Mutating a helical minibinder against a DUF4156 domain-containing protein

Target, a DUF4156 domain-containing protein (possibly one domain of it): MKTPSKTLLTLMAMATLCACSTQLTEQGLNVSLVTATSSNQCNLIRMFTVRGAGADETLRMALNEAGALGADSMAVADGKETSDGAEITGAALICRQ

Starting binder, 63 residues: PSEEFISLIEEIIEIIEKNPKGLNPELIKAVIDLIEEIKSQGPSESAIFILRIFLYELKRKIS

Predicted structure:
């Protein structure tokens, strides 16, 4: 019987990192949250949907996705939060010229 | 108005009052405009969720 202590510790450490909530990317940090009404002068890149464990994490996922699409802004078009998780349908927008 | 809508408004006002210079004025305006829109149209589950998302954004900006 081998003693897999180092391997087990490494797996546990990686599992712990995987349990961390989503981190904002540099692109996500630069996305401004706007309302659908205030976004009427913006150009739509596309709509997208993200799902996460809760509304806070899912918001960060949505900001990151909008940033990855090249948006400067994001509007939340719809969403839901339940005990099972959260879903955001966002609009990736270009509002700054 | 639902109990959640009122609770969200109270939390949002507290954050704004405690951080008068720490928040982007455009974000504050967007939140206020959204609250007025919900009051005008009546709270729905979707509208309240969107307002909750703005609360989380406010909390992120002050942390």
């Amino acid at each position: 019987m081998k003693t897999p202590s180092k391997t087990l510790l490494t797996l546990m450490a990686m599992a712990t990192l995987c349990a961390c909530s989503t981190q904002l990317t540099e692109q996500g940090l630069n996305v401004s949250l706007v309302t659908a009404t205030s976004s009427n002068q913006c150009n739509l890149i596309r709509m997208f949907t993200v799902r996460g464990a809760g509304a806070d994490e899912t918001l960060r996922m949505a900001l990151n996705e909008a940033g990855a699409l090249g948006a400067d802004s994001m509007a939340v078009a719809d969403g839901k939060e339940t005990s099972d998780g959260a879903e955001i349908t966002g609009a990736a927008l270009i509002c700054r010229q | 108005p639902s109990e959640e809508f009122i609770s969200l408004i109270e939390e949002i006002i507290e954050i704004i009052e405690k951080n008068p210079k720490g928040l982007n004025p455009e974000l504050i305006k967007a939140v206020i405009d959204l609250i007025e829109e919900i009051k005008s149209q009546g709270p729905s589950e979707s509208a309240i969720f969107i307002l909750r998302i703005f609360l989380y954004e406010l909390k992120r900006k002050i942390s």

The site on the target combines a hydrophobic patch (Ala55, Leu59, Val76, Ile88), a strand carrying the acidic Asp78 and Glu81, and a loop from Val31 to Thr35. The binder meets it mainly through its third helix. All structures and outcomes here are computed by a predictive model, and none comes from a binding measurement. Mutations always refer to the binder, and each trial is compared with the working design, the best one up to that point.

Trial 1 is S46Y/F54L/E57W. Ser46 hydrogen-bonds to target Asp78, Phe54 lies against target Leu33, Val34 and Thr35, and Glu57 touches the same Leu33. The modelled interaction gets much weaker, and no reliable pose remains. Two much bulkier side chains and the loss of the Phe54 ring could each spoil the fit. The starting design stays.

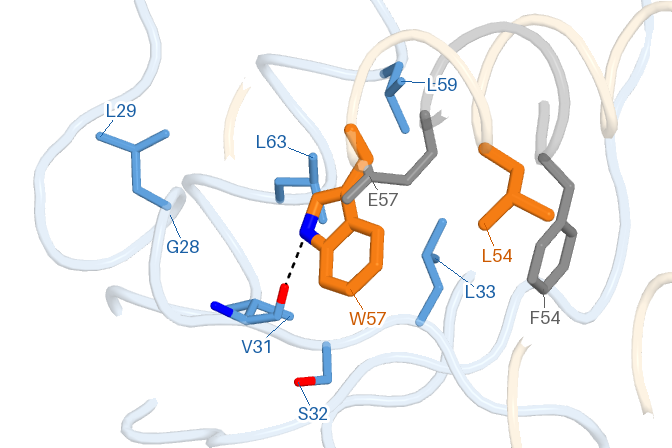
E57W and F54L near target Ser32, Leu33 and Leu59, with old side chains gray, new ones orange and target residues blue. In every panel, a dashed line is a polar contact in that particular model; only those that persist from model to model count as bonds in the text.

Trial 2 is A30N, on the second helix, where alanine only grazes target Thr35. The predicted effect is positive, and this becomes the working design. Asn30 lightly contacts target Leu33, Val34, Thr35 and Ser38. In later models it hydrogen-bonds to the Leu33 backbone, so a short amide probably suits the exposed edge of this loop.

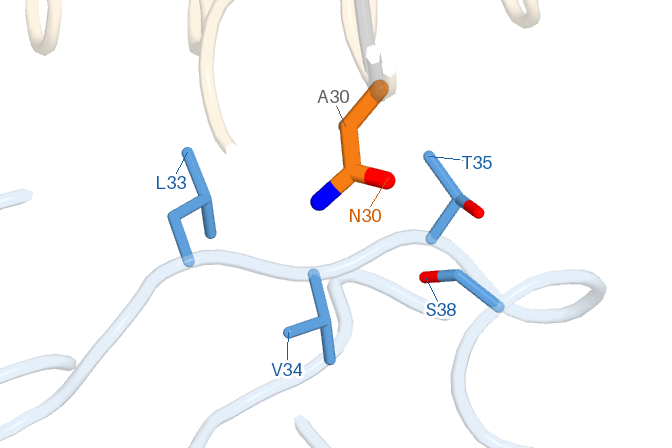
A30N beside target Leu33, Val34, Thr35 and Ser38.

Trial 3 is I53L. Ile53 sits on target Leu59 and Ile88. The variant is more likely to bind, by the model, and is carried forward. Leu53 keeps both partners and adds target Ala55 and Val76, while binder Phe49 regains contact with Ala55. Leucine branches farther from the backbone than isoleucine, which may fit this patch better.

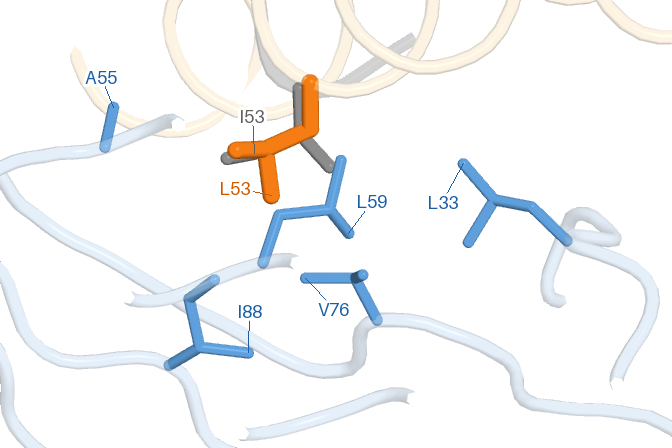
I53L among target Ala55, Leu59, Val76 and Ile88.

Trial 4 is L27E, at a second-helix residue that just brushes target Leu33. The mutation is predicted to be very damaging and is dropped. Glu27 finds no lasting partner. So small a lost contact hardly explains the result; the leucine may also support the binder's own fold.

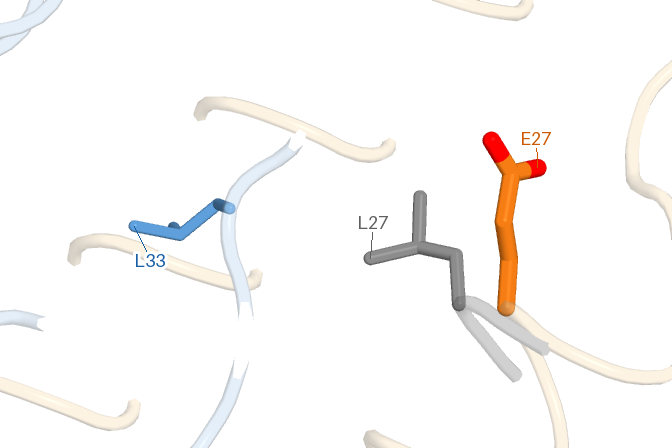
L27E near target Leu33.

Trial 5 is D33E/R52K. Binder Asp33 has no consistent target contact, and Arg52 forms a salt bridge with target Glu81. The pair is predicted to be tolerated, without gain, so the working design stands. Glu33 remains unpaired and Lys52 keeps the bridge, suggesting that either positive side chain serves.

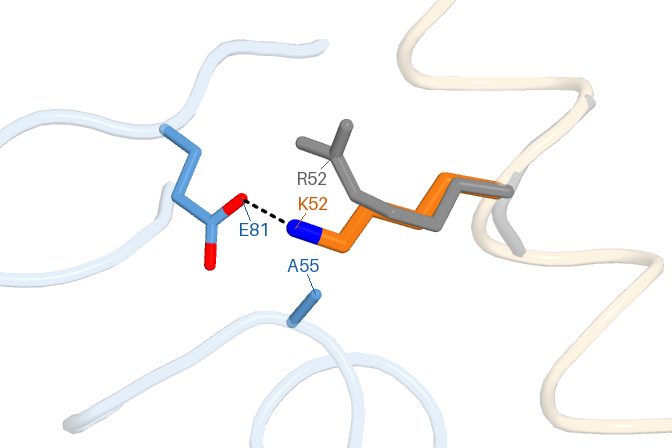
R52K with target Ala55 and Glu81.

Trial 6 is E26I/D33E/E57Q. Binder Glu26 and Asp33 make no sustained contact, while Glu57 rests on target Leu33. Predicted binding is essentially unchanged, and the set is not kept. Ile26 stays clear of the target and Gln57 stays on Leu33. Glu33 hydrogen-bonds to target Thr35, and binder Lys61 to the backbone of target Leu29, but these bonds bring no net benefit here.

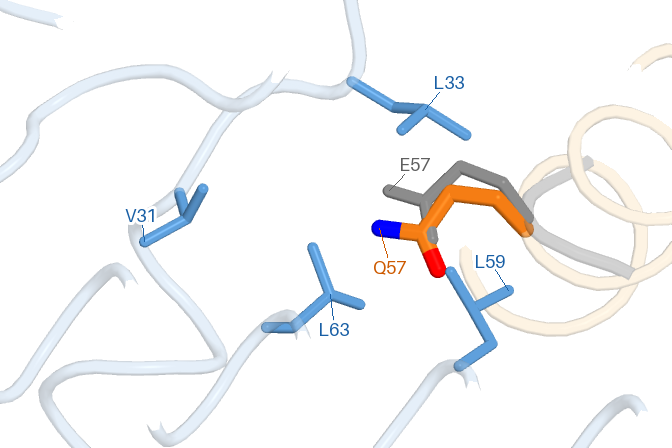
E57Q near target Val31, Leu33, Leu59 and Leu63.

Trial 7 is D33E/E57Q/R60I. Binder Asp33 is unpaired, Glu57 touches target Leu33, and Arg60 lies against target Leu24. The modelled interaction gets stronger, and all three mutations join the working design. Glu33 hydrogen-bonds to target Thr35 and Ser38, and Gln57 to the backbone of target Val31 and Leu33. Ile60 stays on Leu24 and the Lys61 bond reappears, although Ser46 loses its bond to target Asp78 and Leu53 its contact with target Ala55. Unlike glutamate, glutamine can donate hydrogen bonds to backbone carbonyls, and isoleucine is a natural neighbour for leucine. Comparison with trial 6 hints that R60I matters, but it is never tested alone.

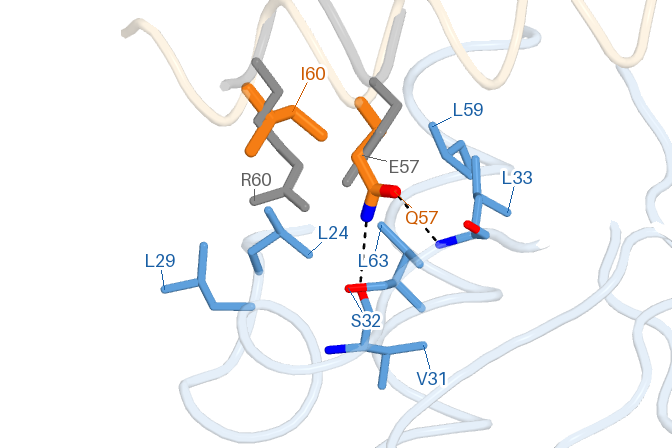
E57Q and R60I with target Leu24, Leu29, Val31 and Leu33.

Trial 8 is L34V/F49M/I50G. Binder Leu34 skims target Thr35, Phe49 spans target Ala55, Gly79, Lys80, Glu81 and Ile88, and Ile50 covers target Val76. The predicted effect is strongly negative, and the set is discarded. The model cannot place this binder with confidence. Removing the ring and the isoleucine side chain probably strips away central packing, and glycine may also loosen the helix.

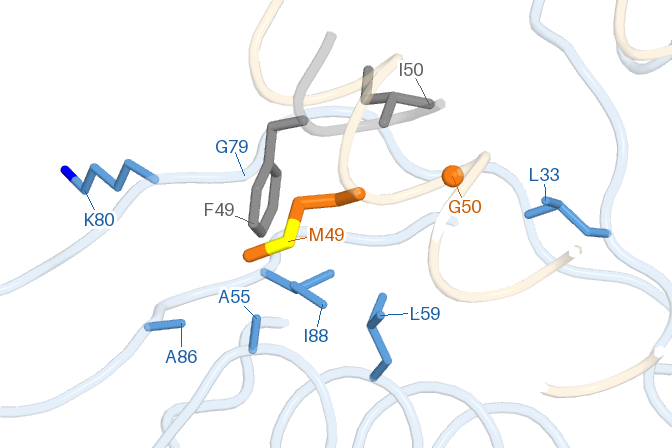
F49M and I50G near target Ala55, Gly79, Lys80 and Ile88.

Trial 9 is E33K/I50V/Q57R. Glu33 bonds to target Thr35 and Ser38, Ile50 touches target Val76, and Gln57 bonds to the target loop's backbone. By the model, this variant is far less likely to bind, and it is set aside. No dependable pose emerges. Lysine cannot accept hydrogen bonds as glutamate does, valine is shorter, and arginine may crowd the loop; any of these could contribute.

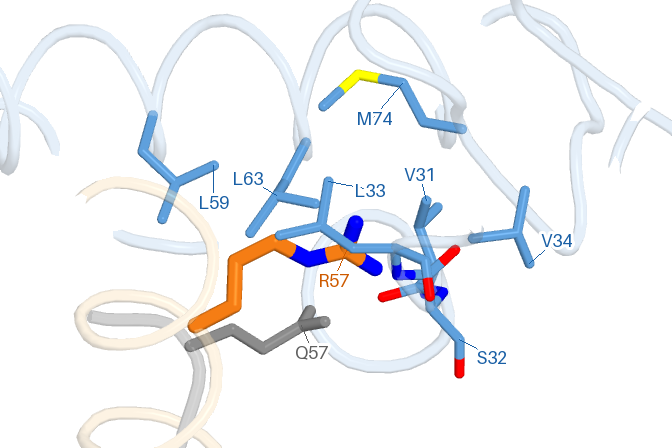
Q57R, with the variant laid onto the earlier design's pose, near target Val31, Ser32 and Leu33.

Trial 10 is L34F/Q57M/I60V. Binder Leu34 is at the fringe of target Thr35, Gln57 holds the backbone of target Val31 and Leu33, and Ile60 meets target Leu24. The set is expected to reduce affinity sharply and is not adopted. Phe34 settles on Thr35, but Met57 shifts to target Leu63 without the backbone bonds, and Val60 only grazes Leu24 and Leu29. Glu33 also loses its bond to Thr35. The new nonpolar contacts apparently cannot replace the grip on the loop.

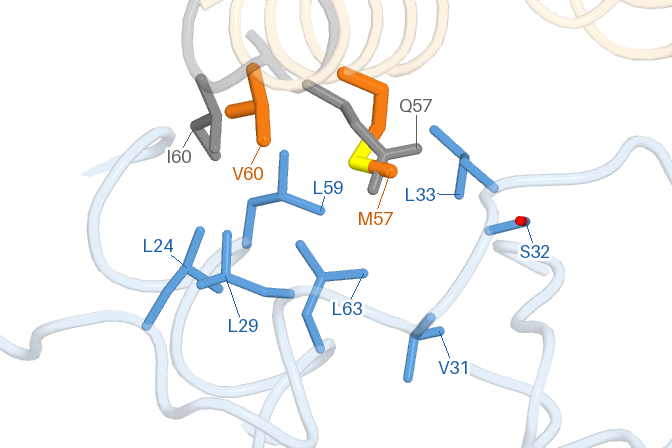
Q57M and I60V near target Leu24, Leu29, Leu33 and Leu63.

Trial 11 is N24L/N30M. Asn24, in a binder loop, lightly touches target Ser32, and Asn30 hydrogen-bonds to the backbone of target Leu33. The pair is predicted to be highly damaging, so both asparagines stay. Leu24 of the binder has no stable target contact, and Met30 leans on target Val34. Losing the backbone bond is a plausible cause, though the binder's loop may suffer too.

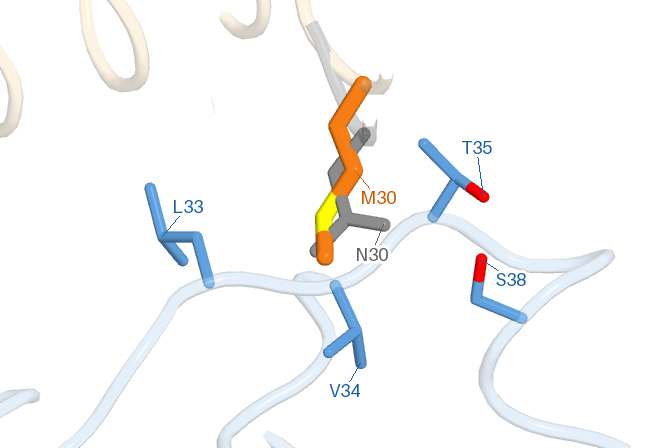
N30M beside target Leu33, Val34, Thr35 and Ser38.

Trial 12 is F54R, replacing the ring that lies on target Leu33, Val34 and Thr35. The modelled interaction gets far weaker, and Phe54 is retained. The model finds no convincing pose, probably because a flexible, charged side chain is a poor cover for this largely nonpolar stretch.

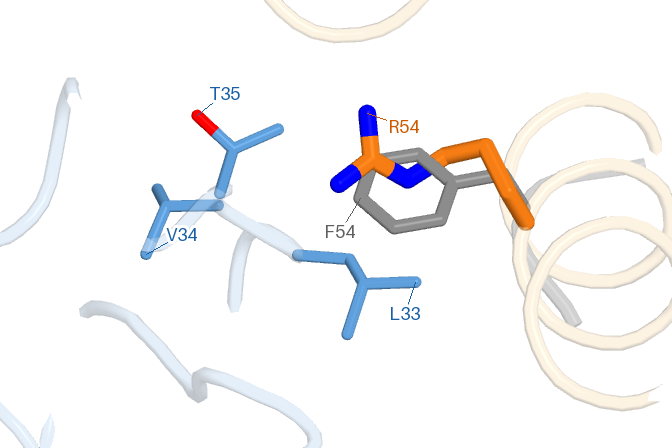
F54R at target Leu33, Val34 and Thr35.

Trial 13 is L53I, restoring the starting residue where leucine now contacts target Val76 and Ile88. The predicted effect is negative and large, so leucine stays. Ile53 touches target Leu33, Leu59 and Ile88 but misses Val76. Together with trial 3, this suggests that shape matters here, since the two side chains are equal in size.

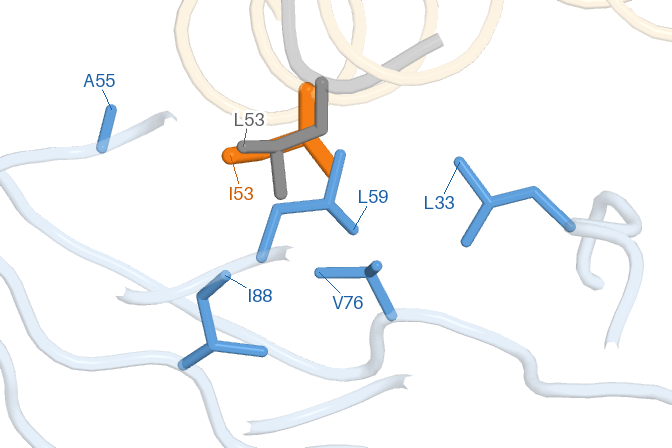
L53I among target Leu33, Leu59, Val76 and Ile88.

Trial 14 is L34S/F54M/Y56I. Binder Leu34 brushes target Thr35, Phe54 covers target Leu33 to Thr35, and Tyr56 lies on target Ala55 and Asp56. A large drop in affinity is expected, and the working design stands. Ser34 makes only light loop contacts, Met54 scarcely reaches Leu33, and Glu33 loses its bond to Thr35. Ile56 keeps the tyrosine's partners and adds target Leu59. The thinner packing at position 54 is a likely contributor, in line with trial 12.

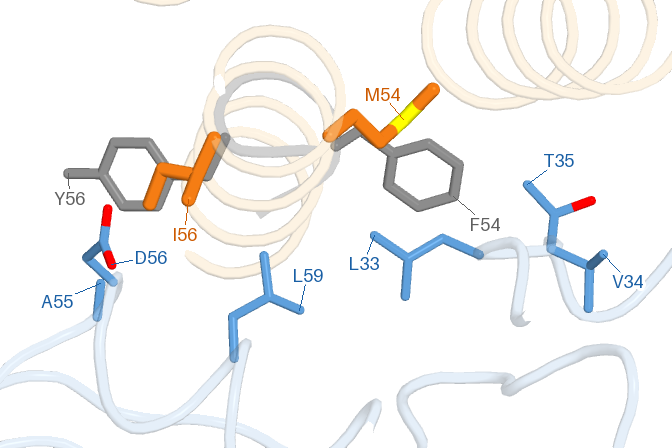
Y56I and F54M with target Leu33, Val34, Ala55, Asp56 and Leu59.

Trial 15 is N30V/F49H/L53M. Asn30 bonds to the target Leu33 backbone, Phe49 lies across target Ala55, Ile88 and the Gly79 to Glu81 strand, and Leu53 meets target Val76 and Ile88. The model makes this variant much less likely to bind, and it goes no further. Its placement is uncertain. Valine cannot make the side-chain hydrogen bond, histidine is more polar than phenylalanine, and methionine changes the shape, but their effects cannot be separated.

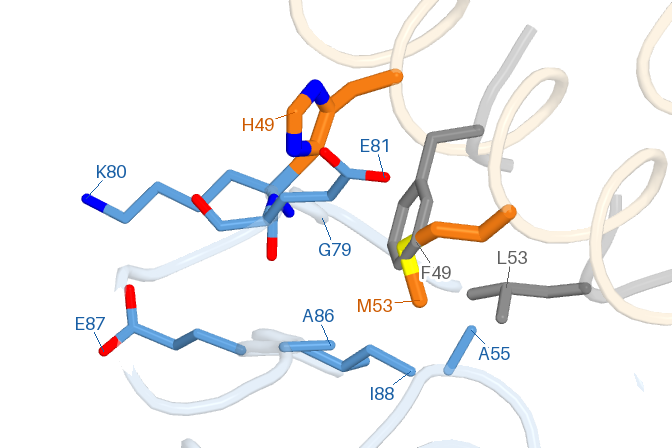
F49H and L53M near target Ala55, Gly79, Lys80, Glu81 and Ile88.

Trial 16 is S46K/R52K. Ser46 now only skims target Asp78 and Gly79, while Arg52 pairs with target Glu81. The mutations are predicted to be advantageous, and both enter the working design. Lys46 lies along Asp78 and hydrogen-bonds to the backbone of target Ala77, Lys52 preserves the salt bridge, and Leu53 regains target Ala55. A long, positive side chain plausibly suits this acidic strand. Because R52K was part of a neutral pair in trial 5, S46K is the likelier source, though it is not isolated.

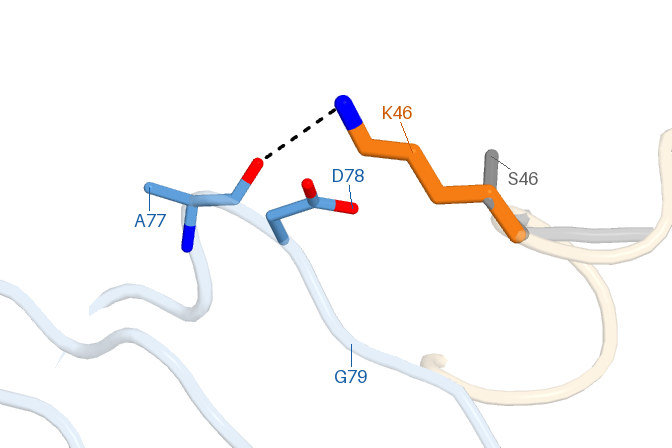
S46K beside target Ala77, Asp78 and Gly79.

Trial 17 is E26I/Y56L. Glu26 has no regular target partner, and Tyr56 rests on target Ala55 and Asp56. The predicted effect is neutral, and neither mutation is kept. Ile26 remains uninvolved, and Leu56 keeps the same partners, so the ring seems dispensable. Nearby, binder Leu27 picks up target Ser32, and Lys52 takes the place of Leu53 on Ala55.

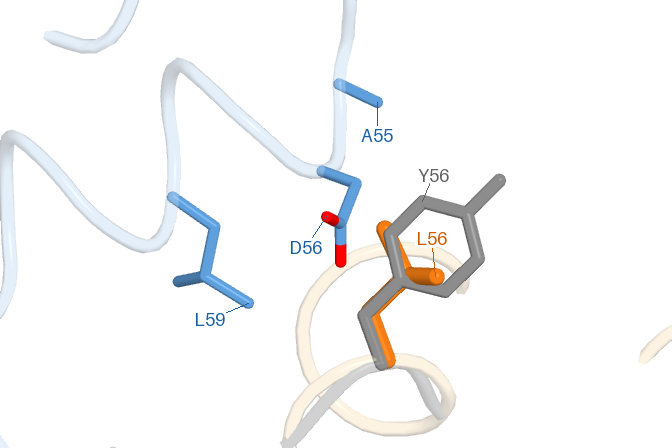
Y56L with target Ala55, Asp56 and Leu59.

The best design is the one from trial 16, carrying A30N/D33E/S46K/R52K/I53L/E57Q/R60I. It is predicted to bind far better than the start, with a confidently modelled interface.

Final binder: PSEEFISLIEEIIEIIEKNPKGLNPELIKNVIELIEEIKSQGPSEKAIFILKLFLYQLKIKIS

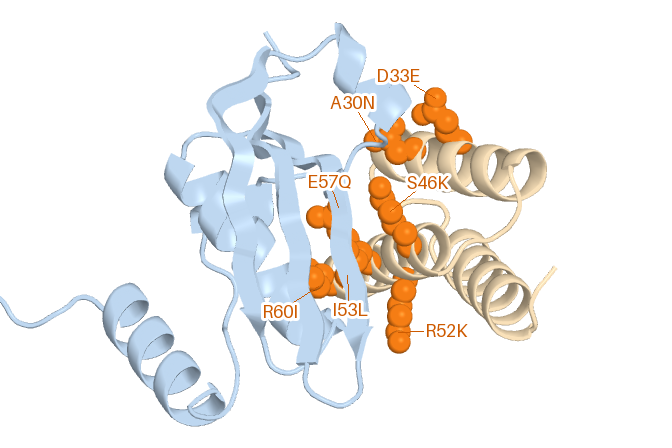
The whole final complex, with the target pale blue, the binder pale orange and the side chains that differ from the start as orange spheres.

For this target, the predictions favor a hydrophobic centre on the binder's third helix: Phe49 across the target strand, Ile50 on target Val76, Leu53 in the Ala55, Leu59, Val76 and Ile88 patch, and Phe54 on target Leu33 and Val34. Single mutations support positions 53 and 54, while the case for 49 and 50 rests on contacts and combined changes. At the edges, Ile60 meets target Leu24, and position 56 appears to accept tyrosine or leucine.

Around that centre, the model prefers polar side chains matched to their neighbours. Binder Asn30, Gln57 and Lys61 bond to the target backbone between Leu29 and Leu33, and binder Glu33 and Glu37 to the hydroxyl-bearing target residues Thr35, Thr37 and Ser38. Positive side chains at binder positions 46 and 52 face the acidic strand. The predictions argue against isoleucine at 53, arginine at 54 and glutamate at 27, and, less directly, against shrinking the central side chains or trading the amides at 30 and 57 for nonpolar ones.